# Side-chain fit between a helical minibinder and a DUF1877 family protein

This site on a bacterial DUF1877 family protein mixes aromatic and aliphatic side chains with charged groups and exposed loop backbone. A binder must cover the nonpolar surface without crowding it, while offering partners to the polar groups it shields from water. All structures and binding outcomes here are computed, and none is measured.

Target sequence: MTGPSPTTLIVETTADEEPPDFLGDTSDIVYFISFAHAERYGTDHPLAKAAAILKRQLHVNLSPLLNFADARTENEEEERLLERLWQDAGPLAEAARTAAEAIEGTLELRELTSAFPELPQRLRELADIAYWAAERGARVRLTYVI

Starting binder, 69 residues: SGLSPSESKVQLFKVLAKILVKADKQGDIEMAASAAKALLNLSEDIEPDPEIEKFMGKAQAFLDKYVNN

Modelled complex:
């Protein structure tokens, strides 16, 4: 009997120090990012609907969040792809913070994300890591394990 | 600076496929159905290969089961 691997968001930085850590399960944020990316391809998932509201009605720039890939690479092409995922930390921090604030402050978004109750706090923690990196002139990379 | 649009679509396909497989094993019908629908719609914009066609078949099979409930 094999237990499933937890669905996890991994945040790496180019800083020489260890960044702040997530304080809990990151699966909600992996699903959020995935369905936020997918929303324009016709999914009905509540997270996709939440992302559509964030993008179109509230004008939150989610683009830095959508820049992620599987942490587990199987070949050199995938390894080279991961090297292109490094991004400026400031825009990522702002995307995560504003998404969290909007979800907490908007009744419809709270309802759409109610099955993912840790999502706003995980997004705030992501913002904290990214701000920490930005203060140090470091870049960040988002990967996932599923 | 980031992934090209086509690379980004392939990476989205990969994450949705992994979500579909995991959600199906866990019995999360809503998550699996949503991933499956997105995979099928996305595949119209991705150059097909045997791996993509295999996951398209899995997505369609899941949706057929979900709709028949």
């Amino acid at each position: 009997m094999t237990g499933p691997s937890p669905t996890t968001l991994i945040v790496e930085t180019t800083a020489d120090e260890e960044p702040p850590d997530f304080l809990g399960d990151t699966s909600d944020i992996v699903y959020f990012i995935s369905f936020a990316h997918a929303e324009r391809y016709g999914t009905d998932h509540p997270l996709a609907k939440a992302a559509a509201i964030l993008k179109r009605q509230l004008h939150v720039n989610l683009s830095p969040l959508l820049n992620f890939a599987d942490a587990r690479t199987e070949n050199e092409e995938e390894e080279r792809l991961l090297e292109r995922l490094w991004q400026d930390a400031g825009p990522l921090a702002e995307a995560a913070r504003t998404a969290a604030e909007a979800i907490e402050g908007t009744l419809e978004l709270r309802e759409l994300t109610s099955a993912f109750p840790e999502l706003p706090q995980r997004l705030r923690e992501l913002a904290d890591i990214a701000y920490w990196a930005a203060e140090r002139g470091a870049r960040v990379r988002l990967t996932y394990v599923i | 600076s980031g992934l090209s649009p086509s690379e980004s679509k392939v990476q989205l396909f990969k994450v949705l496929a992994k979500i579909l497989v995991k959600a199906d094993k866990q019995g999360d019908i809503e998550m699996a159905a949503s991933a499956a629908k997105a995979l099928l719609n996305l595949s119209e914009d991705i150059e097909p290969d045997p791996e993509i066609e295999k996951f398209m078949g899995k997505a369609q099979a899941f949706l057929d089961k979900y709709v028949n409930n």

The binder meets the target through its N-terminal loop and the first two of its three helices. Each mutant is made from, and compared with, the best design so far, called the template. Target residues are labelled as such, and all others are the binder's.

## Helix 1 and its polar edge

L12F+K14E+L16F appears inconsequential for predicted binding. L12 lies against target H37, A38 and Y41, whereas F12 keeps H37 and shifts toward target I33, S34 and F68. F16 extends from target A38 to S34 and F35, and E14 gives up the salt bridge to target E78. Added aromatic packing may offset the lost charge pair. The template is unchanged.

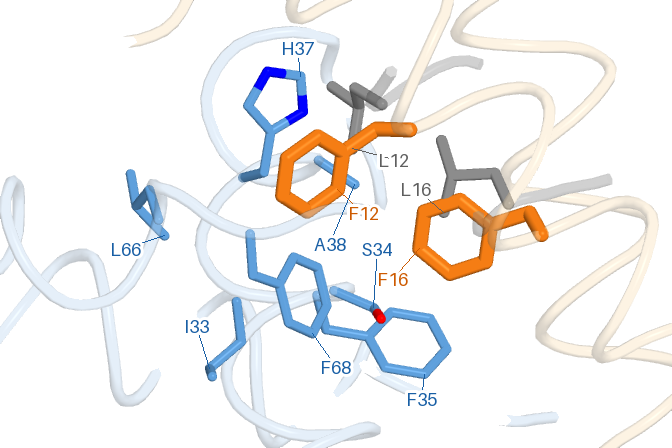
L12F and L16F near target S34, F35, H37, A38 and F68, with old side chains gray, new ones orange and target residues blue. The close-ups each come from a single predicted structure, whose polar contacts are dashed; the discussion ignores those that don't recur across predictions.

K18H+L42I is equivalent to the template in predicted binding and is not retained. H18 still rests on target I146 but loses the salt bridge to target D70, which suggests that this pair is dispensable. On helix 2, I42 covers target Y41 as leucine does.

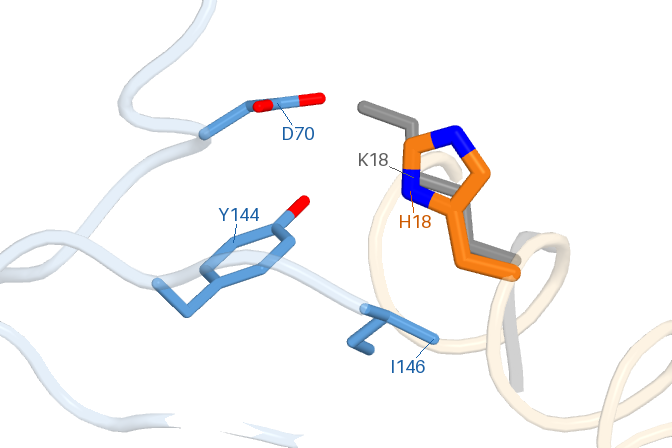
K18H beside target D70, Y144 and I146.

K22V+E30K is predicted to preserve affinity, so the template stands. K22 hydrogen-bonds to target T7 and the backbone of target S5, while valine keeps only the contact with target I146. Position 30 loses a marginal contact with target P46. The lysine's hydrogen bonds may be worth little because water can replace them.

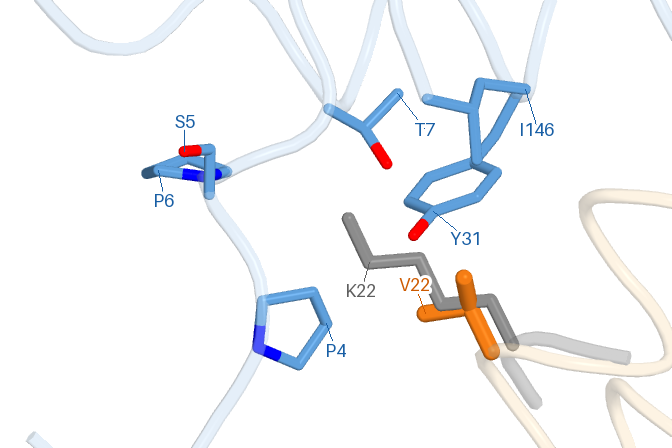
K22V near target S5, T7 and I146.

## The N-terminal loop and the packing of helices 1 and 2

Carrying L3V+I19Y, the binder is predicted to bind far worse than the template. In the loop, V3 keeps target L85 but exchanges target L81 for R84. I19 sits against target Y31 and I146. Y19 also reaches target S34 and F35, and hydrogen-bonds to S34 and the backbone of target V30 and Y31. Despite these additions, M31 loses target F116, hinting that the ring displaces neighboring packing. Both edits are discarded.

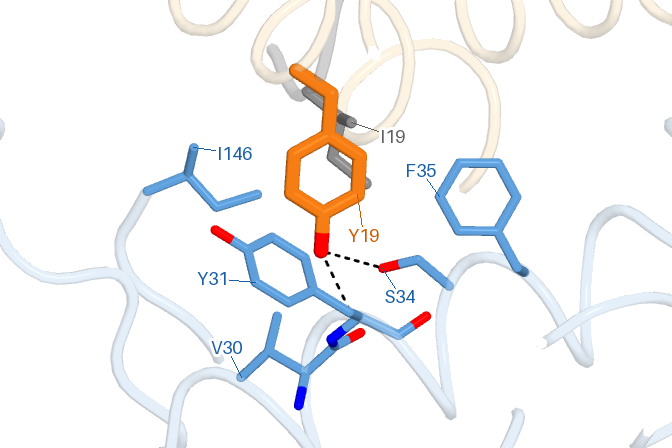
I19Y among target V30, Y31, S34, F35 and I146.

When introduced into this binder, E7Y+Q11L impairs predicted binding and is dropped. Y7 replaces the salt bridge to target R84 with packing on R84 and L81 and a hydrogen bond to the L81 backbone. L11 retains target A69, but both it and L3 lose target L81. The missing charge pair or the rearranged packing could be responsible.

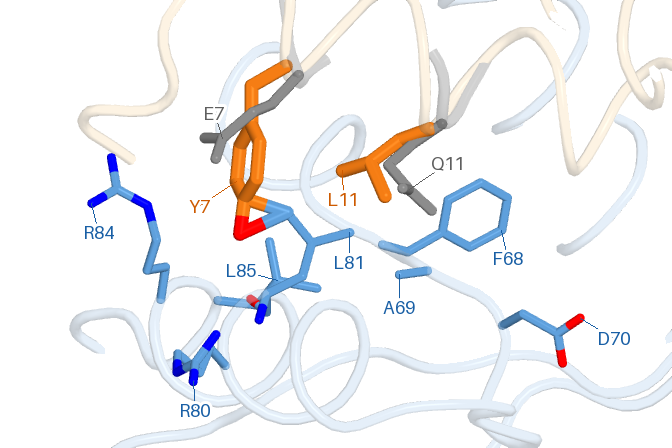
E7Y and Q11L near target A69, L81 and R84.

Once L16V+A35I+D45E is made, the modelled interaction is undermined, and the mutant is set aside. The shorter V16 hardly reaches target A38. On helix 2, I35 and E45 make fuller contact with target F35 and Y41, respectively, but M31 again leaves target F116. A gap at 16 or crowding at 35 would each fit the result.

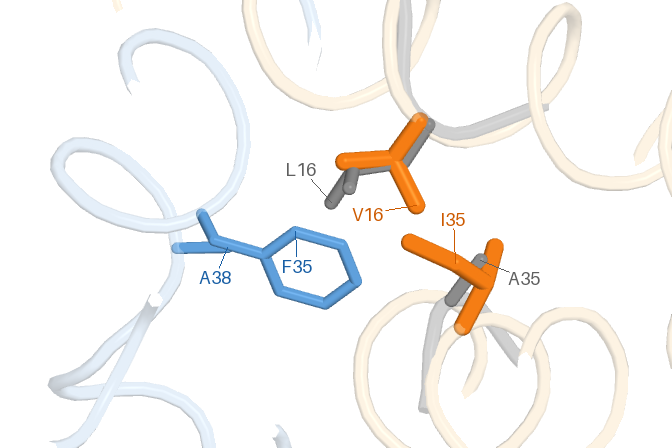
L16V and A35I beside target F35 and A38.

K22M+L42F appears detrimental to predicted binding and is not kept. M22 trades the lysine's hydrogen bonds for contact with target Y31, keeping I146, while F42 remains on target Y41. Because the K22V mutant tolerates losing those bonds, the bulky F42 is the likelier cause, although the contacts reveal no clash.

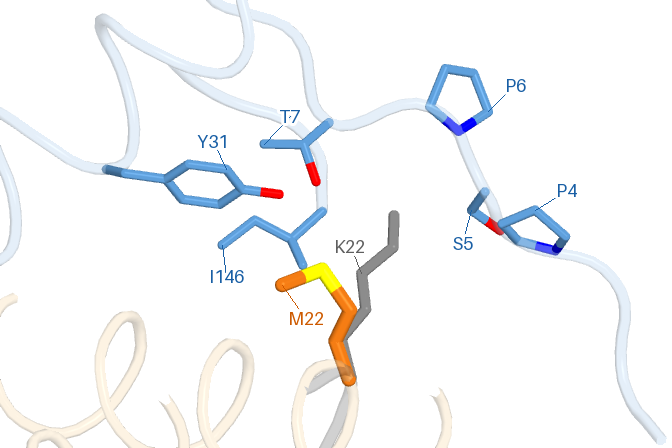
K22M near target S5, T7, Y31 and I146.

## Target Y144 and the loop around target T43

V15T+K37R+D45E is stronger than the template in predicted binding and becomes the new template. V15 contacts target S34, F68 and Y144. Threonine, similar in shape, rests on Y144 and adds a hydrogen bond to it. R37 maintains the salt bridge to target D44, and the longer E45 settles against target Y41. Each could contribute, and D45E also occurs in a weaker mutant, so no single edit earns the credit.

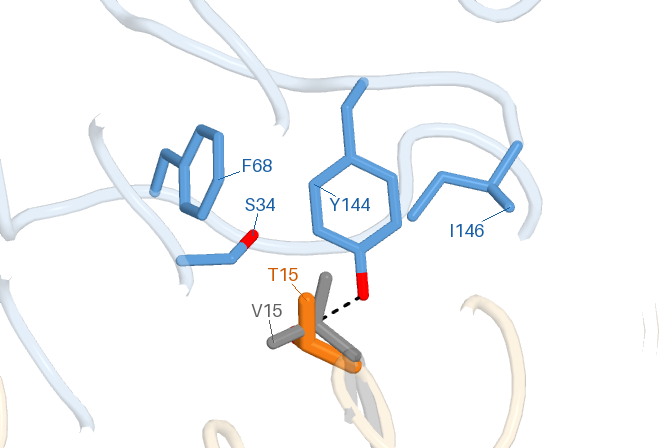
V15T among target S34, F68 and Y144.

S34G+F55Y is predicted to enhance affinity over that template and is carried forward. Glycine gives up the serine's contacts with target F35 and H45, and its backbone hydrogen-bonds to target T43. E30 now rests on target P46 and binder A38 on target T43, suggesting that helix 2 sits closer to this loop. Position 55, on helix 3, has no lasting target contact, though an indirect effect remains possible.

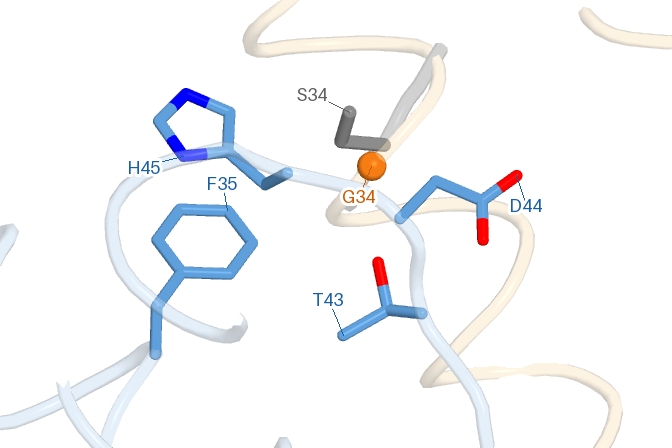
S34G near target F35, T43, D44 and H45.

## The rim of the interface

Carrying G2E+K25Y, the binder is expected to bind like the template, which stays. Where G2 only grazes target R84, E2 hydrogen-bonds to it through the backbone, without forming a salt bridge. Y25 loses the lysine's faint contact with target T2. Both side chains seem peripheral.

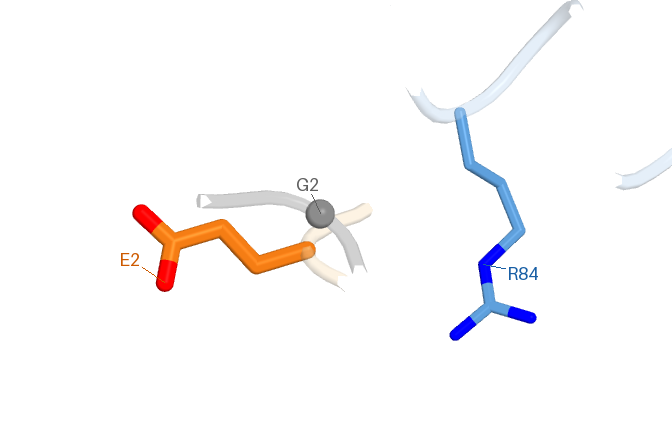
G2E beside target R84.

When introduced, L3M+K22F has no appreciable effect on predicted binding and is not adopted. Methionine covers target L81 and L85 as leucine does. F22 keeps target I146 but loses target T2, S5 and T7, further evidence that the lysine's polar contacts are optional.

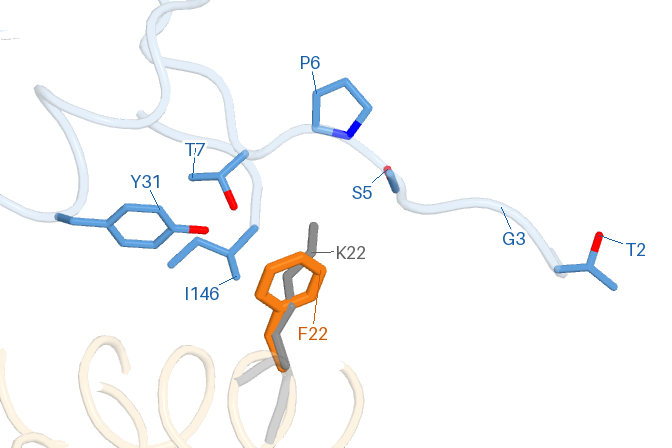
K22F near target T2, S5, T7 and I146.

Once T15V+K22H+M56D is made, the computed interaction is preserved, leaving the template in place. V15 exchanges the hydrogen bond to target Y144 for its original packing, H22 touches only target I146, and position 56 stays clear of the target. E45 also loses target Y41. This argues against the T15 hydroxyl being essential.

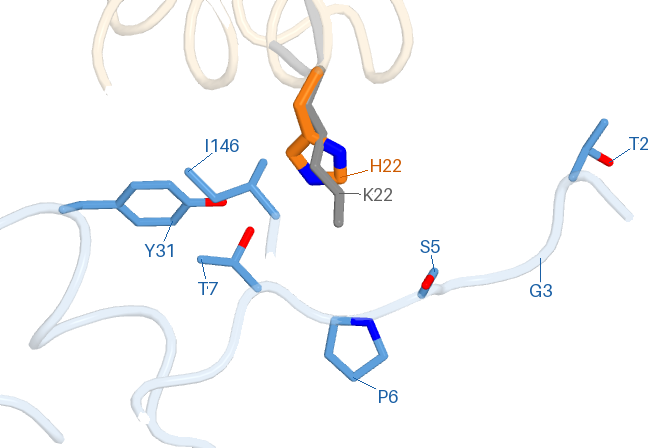
K22H near target T2, S5, T7 and I146.

K18S+N41S appears inconsequential for predicted binding and is not retained. S18 keeps target I146 but loses target T2 and the D70 salt bridge. S41 still touches target Y41, without the asparagine's hydrogen bonds to the backbone of target Y41 and G42. These polar links may barely repay the cost of shedding water.

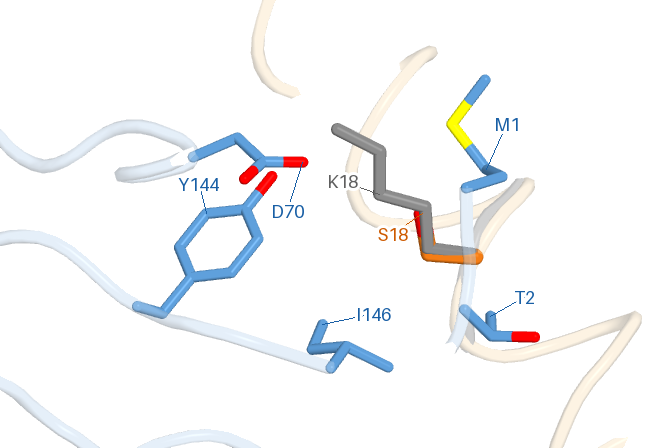
K18S near target T2, D70 and I146.

S4T+R37Q is modelled as equivalent to the template, which is kept. T4 gains only a glancing contact with target R84. In this comparison R37 merely brushes target G42, whereas Q37 packs and hydrogen-bonds with target T43 and D44. Position 37 therefore seems not to need a positive charge.

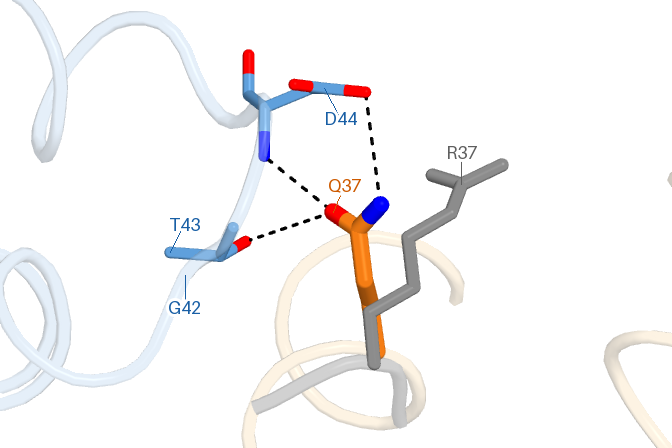
R37Q beside target G42, T43 and D44.

Q11K+K25I is predicted to preserve affinity and is not carried forward. Q11 lies on target L81, while K11 turns toward target F68 and A69 and hydrogen-bonds to the backbone of target L66 and F68. I25 makes no lasting target contact. One set of interactions at 11 apparently substitutes for another.

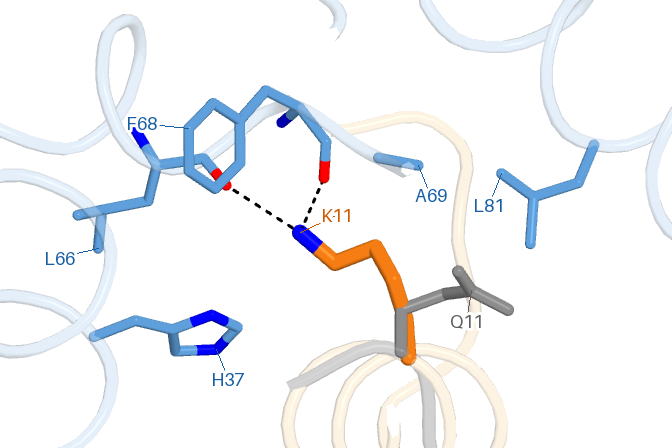
Q11K among target L66, F68, A69 and L81.

## Target Y41 and the core of the interface

Carrying L42V+Y66H, the binder is predicted to bind better, and this mutant becomes the template. Valine rests on target Y41 as leucine did, and position 66 on helix 3 has no steady target contact before or after. K18 gains packing against target D70, but the contacts do not clearly explain the gain. Given the isoleucine and phenylalanine mutants, a compact residue may suit position 42.

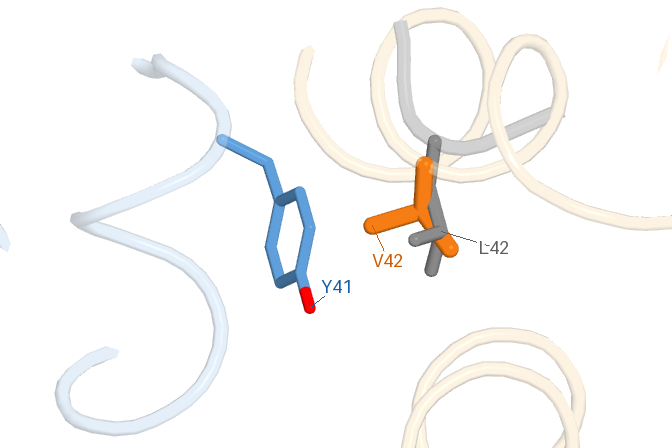
L42V beside target Y41.

When introduced, S8H+T15W severely impairs predicted binding and is rejected. H8 loses the serine's hydrogen bond to target H37. W15 meets target S34, F68 and Y144, as valine does, but with far more bulk and no hydrogen bond to Y144. K18 and R37 lose packing on target D70 and D44, respectively, consistent with the indole wedging the surfaces apart.

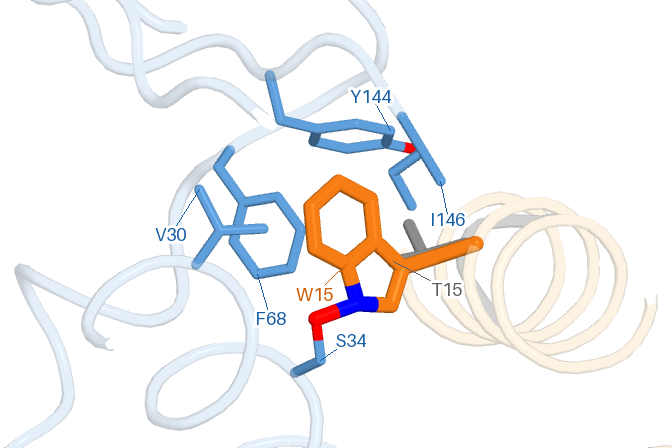
T15W among target S34, F68 and Y144.

Once I19Y+K22V+N41W is made, the predicted interaction is greatly undermined, so the template remains. Y19 again hydrogen-bonds to target S34 and the V30 backbone. V22 scarcely touches the target, and W41 lies on target Y41 and G42 without the asparagine's hydrogen bonds. I19Y is shared by two much weaker mutants and is the leading suspect, although it is never tested alone.

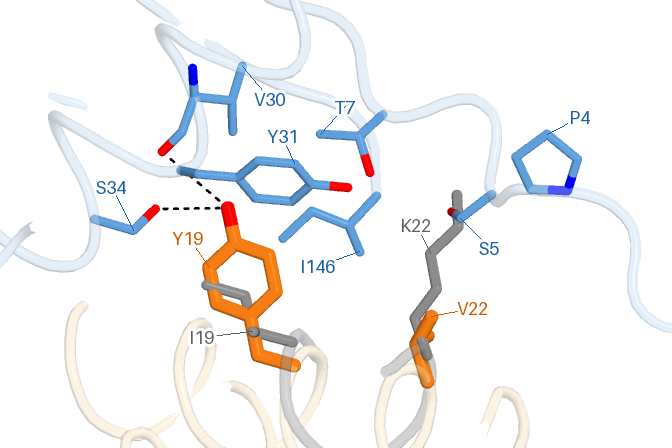
I19Y and K22V near target S5, V30, Y31, S34 and I146.

## The interface as a whole

The best design carries V15T+S34G+K37R+L42V+D45E+F55Y+Y66H. It is predicted to bind far better than the starting binder, and its interface is modelled with confidence.

Final sequence: SGLSPSESKVQLFKTLAKILVKADKQGDIEMAAGAARALLNVSEEIEPDPEIEKYMGKAQAFLDKHVNN

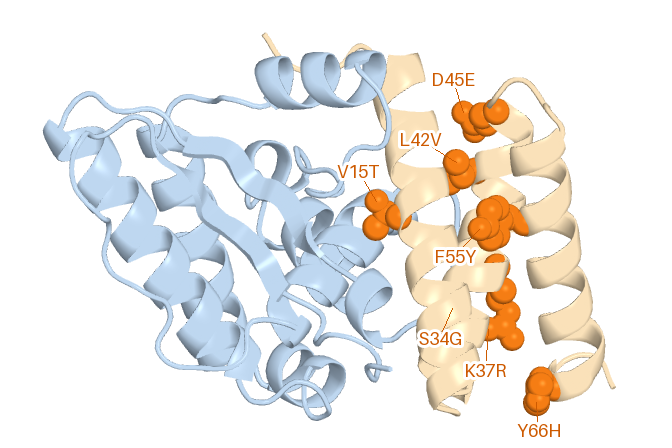
The final complex, with the target pale blue, the binder pale orange and side chains that differ from the start as orange spheres.

The predictions favor a closely fitted helix 1. Position 15 suits threonine or valine against target Y144, and position 19 suits isoleucine between target Y31 and I146. Positions 12 and 16 accept leucine or phenylalanine near target H37 and A38. Leucine or methionine at 3 covers target L81 and L85, with E7 paired to target R84.

On helix 2, the favored design places M31 on target Y31, F35 and F116, glycine at 34 beside target T43, and valine at 42 on target Y41. Arginine or glutamine serves at 37 near target D44. Positions 18, 22 and 25 tolerate varied side chains.

The predictions count most strongly against mutants with large aromatics at 15 or 19, even when these add contacts. They also disfavor the combinations containing F42, V16 with I35, or Y7 with L11. Because edits are always tested together, these preferences for individual positions remain inferences.